# Nanobody designs against the toxin HigB-1

The surface covered by this nanobody (VHH) lay near the N terminus of the bacterial toxin HigB-1: a strand, a short loop and the helix that follows. All structures and binding outcomes were computed, not measured.

Target sequence: MRFVIVSKKSLALYTELKGAERYPPGIVDAFFDAIAMIDAIQDDKELLAFRGYHFEKLKGKLKAFHSLRLNKQYRLLVKLLEDGEGKYFEIADIDDYH

Starting nanobody: QVQLVESGGGSVQAGGSLRLSCAASGSISSFIKLAWFRQAPGKGREGVAVIAASANYADAVKGRFTISQDNAKNTLYLQMNSLKPEDTAMYYCAAGDVYYPHSDPFDLSHFDYWGQGTQVTVSS

The predicted pose of the binder on its target:
């Protein structure tokens, strides 16, 4: 599916691998793997088959977001939006949810 | 409301240098990307340079022009060296809130905010 990036931190990490040192081992790899999966799928419901992501719409203050879990502590925040070409993802921040 | 205002345009002989500035009403560090575009008389607006996590340049200006931002001065710059008559154009500052990873970095429709322009004229 199409995606865009709206976080400066995620952009720097995605394009330049900048800021990787702030995360524990494996989180940066999981971040790239999650974005590669988003790029490869044809529909957002396909993420539900990948149980490790726990793809879900959030509630409360974060109700505009969905998340993909990167591990027990970190998740990737995304928005699922639609325009004239169909559904796409907005890639936001890596969030510490513990 | 975001406002962008260019300055530093003028007339210069071929081989000369100019530095363009773009001031913003809000913080330039809040934008996902910043850019310079130009439009010569009778031509369409074209990309010159874009800065996001890294800089991208149009082929015609590579090695001669440098895009940079100074967050402390809240200003975007375009340093233009070795100027040619073909660089004669109205130069525009632009900013965007979204990065499109699989598209032309110079796509005009992907920039949300535009300045009024500053004229650069390069005489032979």
């Amino acid at each position: 599916m199409r995606f865009v990036i709206v976080s400066k931190k995620s952009l720097a990490l995605y394009t330049e691998l900048k800021g990787a040192e702030r995360y524990p081992p494996g989180i940066v790899d999981a971040f790239f793997d999650a974005i590669a999966m988003i790029d490869a799928i044809q529909d957002d419901k396909e993420l539900l088959a990948f149980r490790g992501y726990h793809f879900e719409k959030l509630k409360g203050k974060l109700k505009a977001f969905h998340s993909l879990r990167l591990n027990k502590q970190y998740r990737l925040l995304v928005k699922l939006l639609e325009d004239g070409e169909g559904k796409y993802f907005e890639i936001a921040d890596i969030d510490d949810y513990h | 409301q975001v406002q962008l205002v260019e300055s530093g345009g003028g007339s210069v002989q071929a081989g000369g240098s100019l530095r363009l500035s773009c001031a913003a009403s809000g913080s330039i560090s809040s934008f996902i990307k910043l850019a310079w575009f130009r439009q010569a008389p009778g031509k369409g607006r074209e990309g010159v340079a874009v800065i996001a996590a890294s800089a991208n340049y149009a082929d015609a200006v590579k090695g001669r022009f440098t895009i940079s931002q100074d967050n402390a001065k809240n200003t975007l710059y375009l340093q233009m060296n070795s100027l040619k008559p073909e660089d004669t154009a109205m130069y525009y500052c632009a900013a965007g809130d979204v990065y499109y990873p699989h598209s032309d970095p110079f796509d005009l429709s992907h920039f949300d905010y535009w300045g009024q322009g500053t004229q650069v004229t390069v005489s032979s």

Residues are numbered sequentially along each chain, and all edits were in the nanobody. At the start, CDR3 lay along the target's strand, with binder Tyr99 hydrogen-bonded backbone to backbone with target Ile5. CDR1 covered the loop and the start of the helix, and CDR2 met the helix further along. Each design was built on, and compared with, the best so far, called the current lead.

## p.Ser54Ala/p.Tyr99Trp

This design gave a predicted gain over the start. In CDR3, Trp99 kept tyrosine's backbone bond and its packing on target Ile5, Leu11 and Thr15, and also reached Tyr14. The larger ring probably covered this mostly nonpolar patch better. In CDR2, Ala54 packed against target Glu16, where serine had made a hydrogen bond, and binder Ile32 picked up target Leu11. Both edits were carried forward.

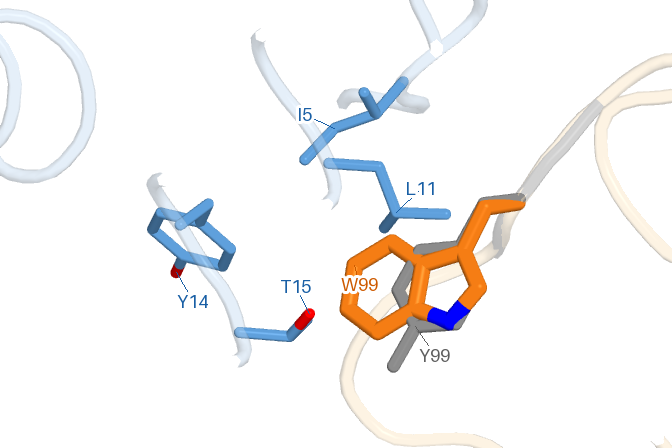
The p.Tyr99Trp edit beside target Ile5, Leu11, Tyr14 and Thr15, with the old side chain gray, the new one orange and target residues blue. Dashes in these pictures mark polar contacts in a single prediction; some don't hold up in repeat predictions, and the text doesn't count them.

## p.Phe31Leu/p.Tyr100Asn

The pair scored below the current lead. CDR1 position 31 only grazed target Lys8 with either side chain. In CDR3, Tyr100 had rested on target Val4, which the smaller, polar asparagine hardly reached, a plausible source of the loss.

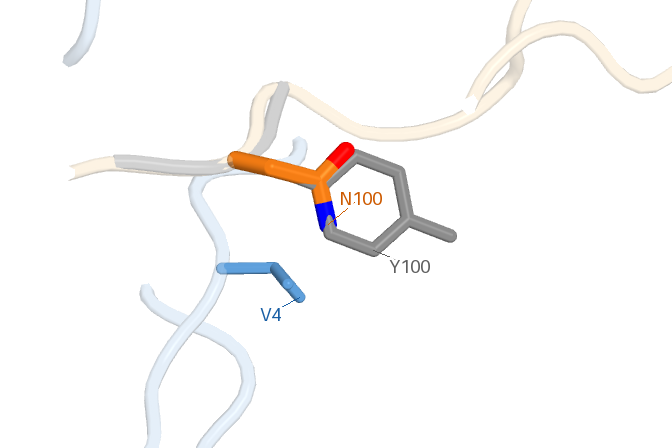
The p.Tyr100Asn edit beside target Val4.

## p.Ala54Pro/p.Pro101Val

A large predicted loss followed, and the complex could not be modelled with confidence. Ala54 had sat against target Glu16, and CDR3 Pro101 against target Phe3. Proline restricts the backbone, so adding one and removing another may have reshaped both loops.

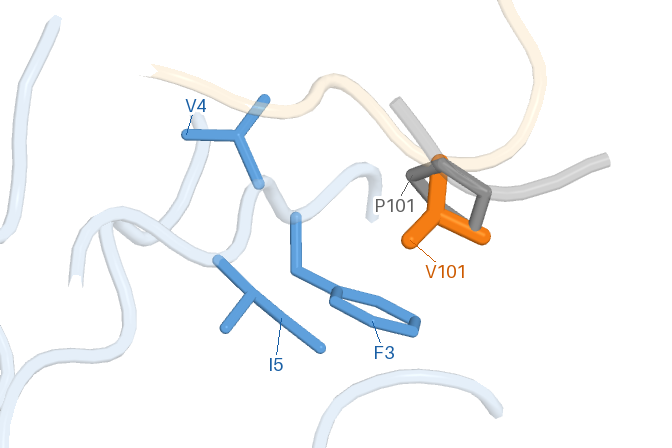
The p.Pro101Val edit with target Phe3, Val4 and Ile5.

## p.Ala52Ser/p.Pro101Glu

This design scored far below the current lead. CDR2 position 52 stayed in marginal contact with target Leu11, but neighbouring Ala53 lost its packing there. Glu101 still lay on target Phe3, though a flexible, charged side chain probably suited that aromatic ring less than proline had.

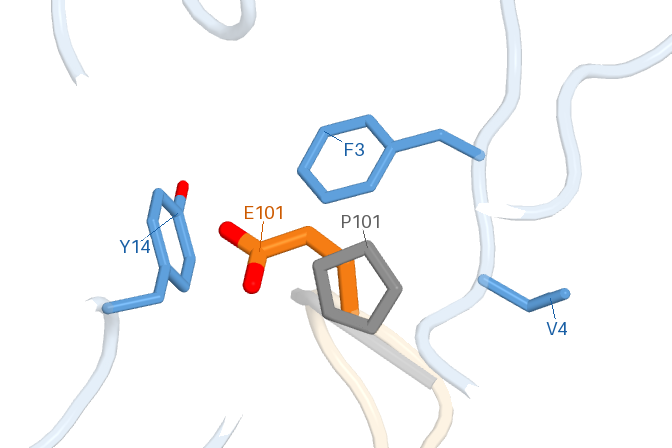
The p.Pro101Glu edit with target Phe3, Val4 and Tyr14.

## p.Ile32Thr/p.Pro101Arg

The predicted loss was large, with no reliable binding geometry. CDR1 Ile32 had spanned target Val6, Ser7, Lys8 and Leu11, while Pro101 had covered target Phe3. Both nonpolar side chains became polar or charged, and either edit could have been responsible.

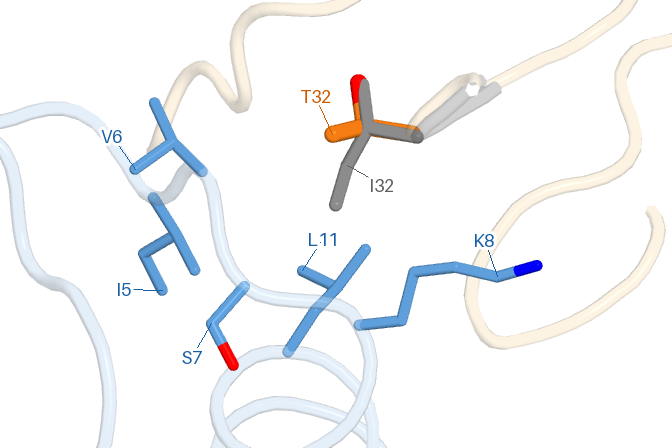
The p.Ile32Thr variant laid onto the earlier pose, with target Ile5, Val6, Ser7, Lys8 and Leu11.

## p.Leu34Val/p.Asp97Tyr

These edits brought a predicted gain. CDR1 position 34 had no stable target contact before or after. In CDR3, Asp97 had brushed target Val6, and tyrosine brushed both Ile5 and Val6. Binder Ile32 traded target Lys8 for Ile5. Removing a charge near nonpolar residues may have helped, but such light contacts explain little. This became the current lead.

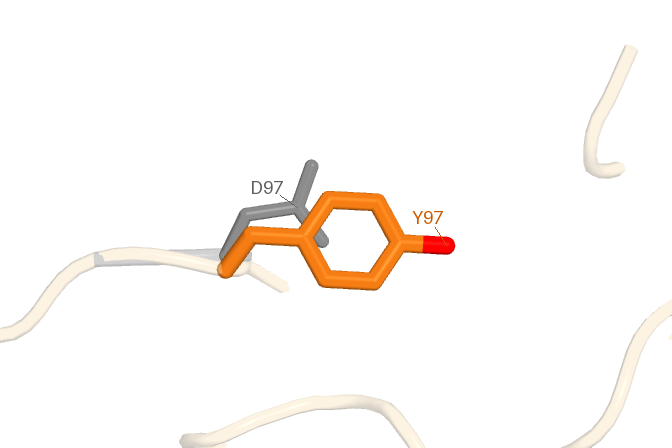
The p.Asp97Tyr edit, with no target residue close enough to be drawn.

## p.Phe31Tyr/p.Pro101Thr

The result was a large predicted loss and an uncertain placement on the target. Phe31 had only skimmed target Lys8, whereas Pro101 had packed on target Phe3. Every design replacing this proline fared badly, suggesting that its rigid ring mattered, although each also carried another edit.

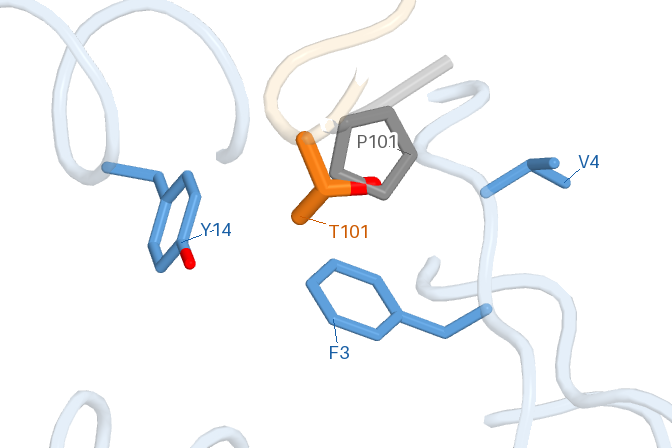
The p.Pro101Thr variant laid onto the earlier pose, with target Phe3, Val4 and Tyr14.

## p.Ile32Val/p.Tyr97Gly

This combination scored below the current lead. Ile32 had packed on target Ile5, Val6 and Leu11; the shorter valine kept Val6 but met Ser7 and Lys8 in place of the other two. Gly97 stayed lightly in touch with target Ile5 and Val6. Reduced nonpolar packing or a looser CDR3 could explain the loss.

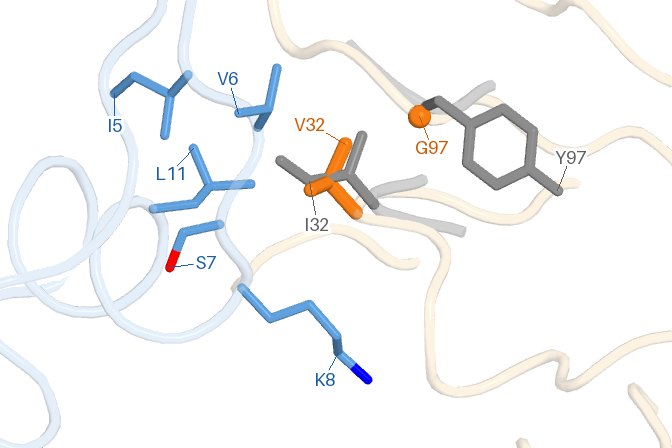
The p.Ile32Val/p.Tyr97Gly edits with target Ile5, Val6, Ser7, Lys8 and Leu11.

## p.Tyr97Pro/p.Val98Thr

A large loss was predicted. Pro97 still grazed target Ile5 and Val6, and Thr98, like valine, packed on target Val4 and Val6. Binder Ala54 lost target Glu16. These small contact changes leave the size of the loss unexplained, though proline may have strained CDR3.

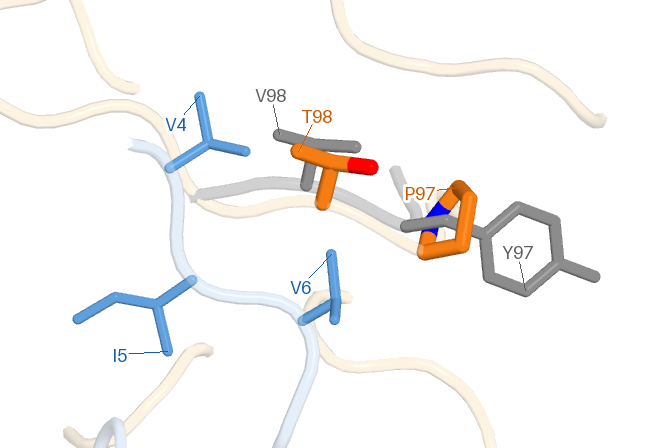
The p.Tyr97Pro/p.Val98Thr edits with target Val4, Ile5 and Val6.

## p.Asn56Thr/p.Val98Lys

This design scored above the current lead and replaced it. CDR2 position 56 made no lasting target contact in either form. In CDR3, Lys98 gave up valine's packing on target Val6, kept Val4 and hydrogen-bonded to Tyr88 on another strand. Lysine can lay its carbon chain on a nonpolar residue while its amine reaches a polar partner, which may explain the gain. Binder His102 also gained a hydrogen bond to target Asp39.

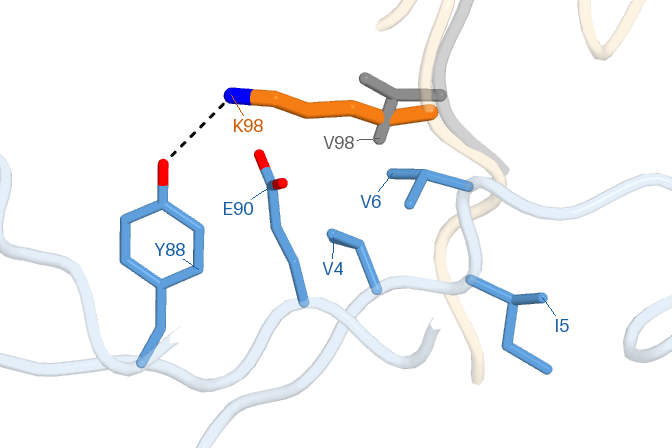
The p.Val98Lys edit with target Val4, Ile5, Val6, Tyr88 and Glu90.

## p.Ser29Trp/p.Ala54Asn

The outcome was a predicted loss. CDR1 position 29 kept its backbone hydrogen bond to target Lys8, so tryptophan added bulk without a new partner. Asn54 retained alanine's packing on target Glu16 and added a hydrogen bond. The contacts do not explain the loss, but an exposed hydrogen bond competes with water and may be worth little.

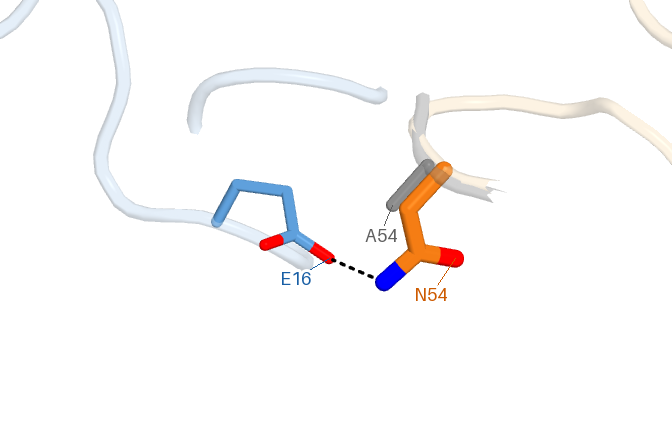
The p.Ala54Asn edit beside target Glu16.

## p.Lys98Val/p.Trp99Phe

Together these scored far below the current lead. Val98 regained target Val6 but lost the bond to Tyr88. Phe99 kept the backbone bond and the packing on target Ile5, Leu11 and Thr15, yet fell short of Tyr14. Shorter reach at both positions probably contributed.

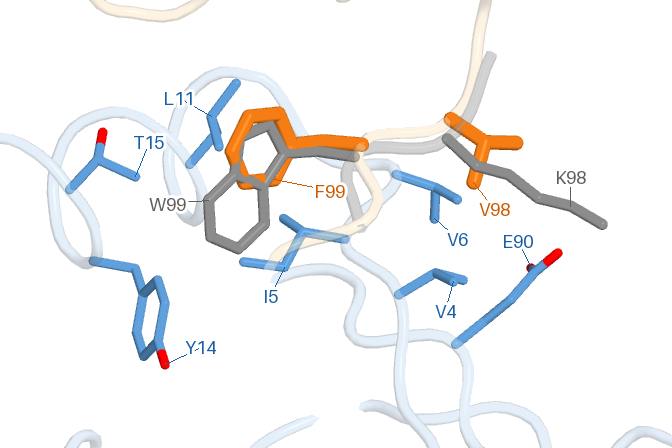
The p.Lys98Val/p.Trp99Phe edits with target Val4, Ile5, Val6, Leu11, Tyr14 and Thr15.

## p.Trp99Phe/p.His102Lys

Here the prediction was a loss. Phe99 again missed target Tyr14. In CDR3, Lys102 replaced histidine's hydrogen bond to target Asp39 with packing and a salt bridge. Binder Lys98 gained target Val6, and binder Pro101 gained target Tyr14. The loss was milder than with p.Lys98Val/p.Trp99Phe, consistent with a benefit from Lys98, although Lys102 may also have helped.

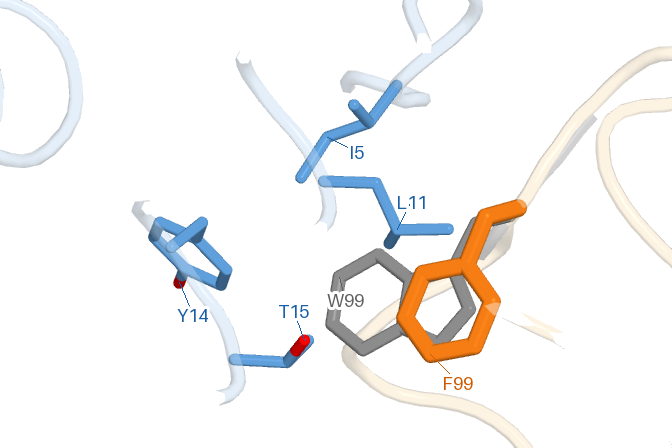
The p.Trp99Phe edit with target Ile5, Leu11, Tyr14 and Thr15.

## p.Lys98Tyr/p.Trp99Val

This pair produced a large predicted loss. Tyr98 packed on target Val4 without bonding to Tyr88. Val99 kept the backbone bond to target Ile5 but packed only on Leu11, probably leaving the patch underfilled. Binder His102 lost target Asp39. New contacts from binder Phe31, Pro101 and His102, to target Lys8, Tyr14 and Phe3 respectively, did not compensate.

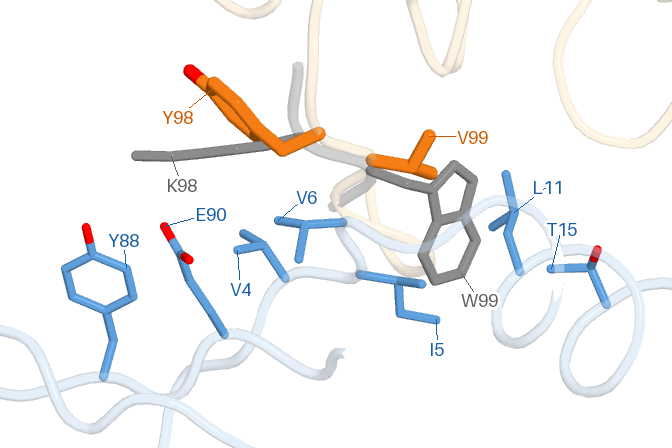
The p.Lys98Tyr/p.Trp99Val edits with target Val4, Ile5, Val6, Leu11, Thr15 and Tyr88.

## p.Ala54Tyr/p.Trp99Tyr

The design scored far below the current lead. Returning to Tyr99 gave up target Tyr14 while preserving the other contacts. Tyr54 packed on target Glu16 as alanine had, but its bulk may have displaced CDR2, since binder Ala53 moved from target Ala12 to Glu16. Binder Lys98 gained target Val6.

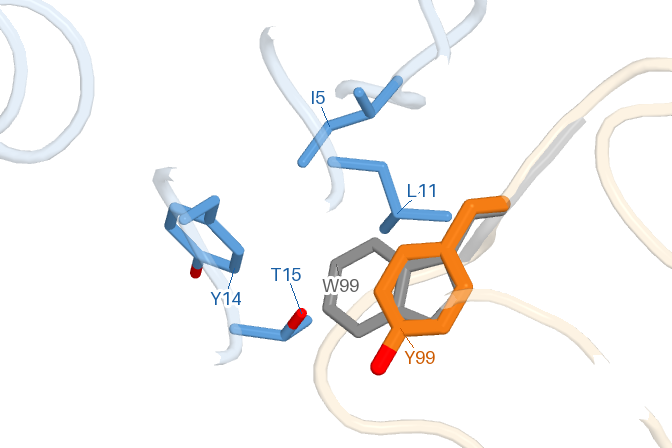
The p.Trp99Tyr edit with target Ile5, Leu11, Tyr14 and Thr15.

## p.Lys98Arg/p.Tyr100Glu

These edits gave a large predicted loss. Both positions still packed on target Val4, but arginine lacked lysine's bond to Tyr88, suggesting that positive charge alone was insufficient. Glu100 put a charge against a nonpolar residue. Binder Ala53, Ala54 and His102 also lost target Ala12, Glu16 and Asp39, respectively.

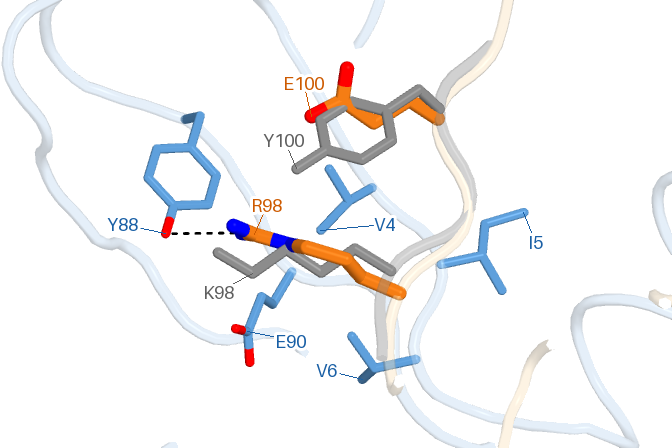
The p.Lys98Arg/p.Tyr100Glu edits with target Val4, Ile5, Val6, Tyr88 and Glu90.

## p.Ile32His/p.Lys98Val

The predicted loss was large, and no dependable complex emerged. Ile32 had covered target Val6, Ser7, Lys8 and Leu11, and Lys98 had linked target Val4 and Tyr88. Valine at 98 had been compatible with a defined pose in other designs, so the polar histidine ring was the likelier cause of the uncertainty.

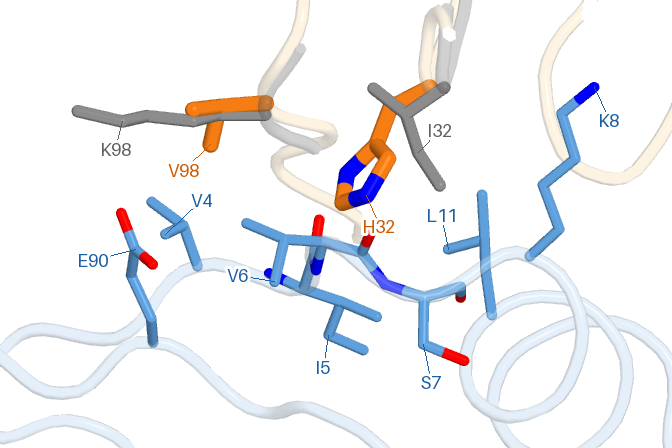
The p.Ile32His/p.Lys98Val variant laid onto the earlier pose, with target Val4, Val6, Ser7, Lys8 and Leu11.

## p.Ile32Asn/p.Trp99Leu

This design scored far below the current lead and could not be placed confidently. Ile32 and Trp99 had both packed on target Leu11. A polar asparagine and a smaller leucine probably weakened that shared nonpolar core.

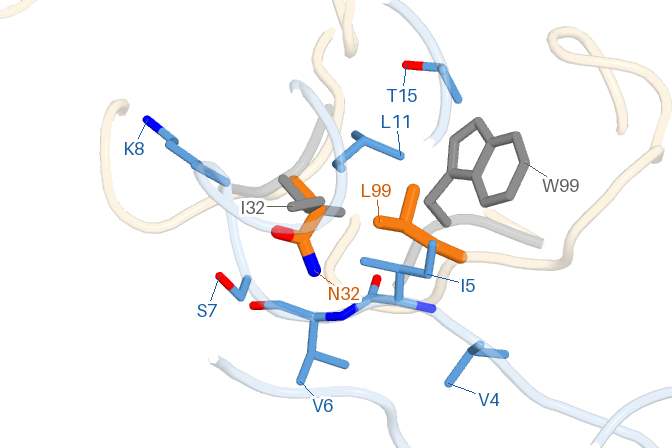
The p.Ile32Asn/p.Trp99Leu variant laid onto the earlier pose, with target Ile5, Val6, Lys8, Leu11 and Thr15.

## The final design

The best design overall carried p.Leu34Val/p.Ser54Ala/p.Asn56Thr/p.Asp97Tyr/p.Val98Lys/p.Tyr99Trp. It showed a large predicted gain over the start, and its interface was modelled with confidence.

Final nanobody: QVQLVESGGGSVQAGGSLRLSCAASGSISSFIKVAWFRQAPGKGREGVAVIAAAATYADAVKGRFTISQDNAKNTLYLQMNSLKPEDTAMYYCAAGYKWYPHSDPFDLSHFDYWGQGTQVTVSS

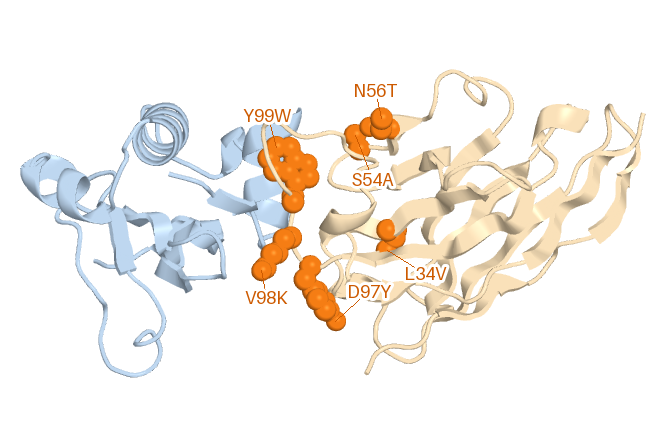
The final complex, with the target pale blue, the binder pale orange and side chains that differ from the start as orange spheres.

## What HigB-1 wants from a binder

Because edits came in pairs, preferences at single positions are inferences. The predictions favored a CDR3 paired with the target's strand at Ile5, with tryptophan at binder position 99 spanning target Ile5, Leu11, Tyr14 and Thr15. Around it, they favored binder Tyr100 on target Val4, a rigid Pro101 on target Phe3, and Ile32 across target Val6, Ser7, Lys8 and Leu11.

At the edges, the favored arrangement had binder Lys98 bonding to target Tyr88, His102 to target Asp39, and the Ser29 backbone to target Lys8. Small side chains at binder positions 53 and 54 lay against the helix.

The predictions disfavored designs that shrank Trp99, replaced Pro101, put polar residues at binder positions 32 or 100, or introduced proline at 54 or 97. An added hydrogen bond or salt bridge did not by itself ensure a predicted gain.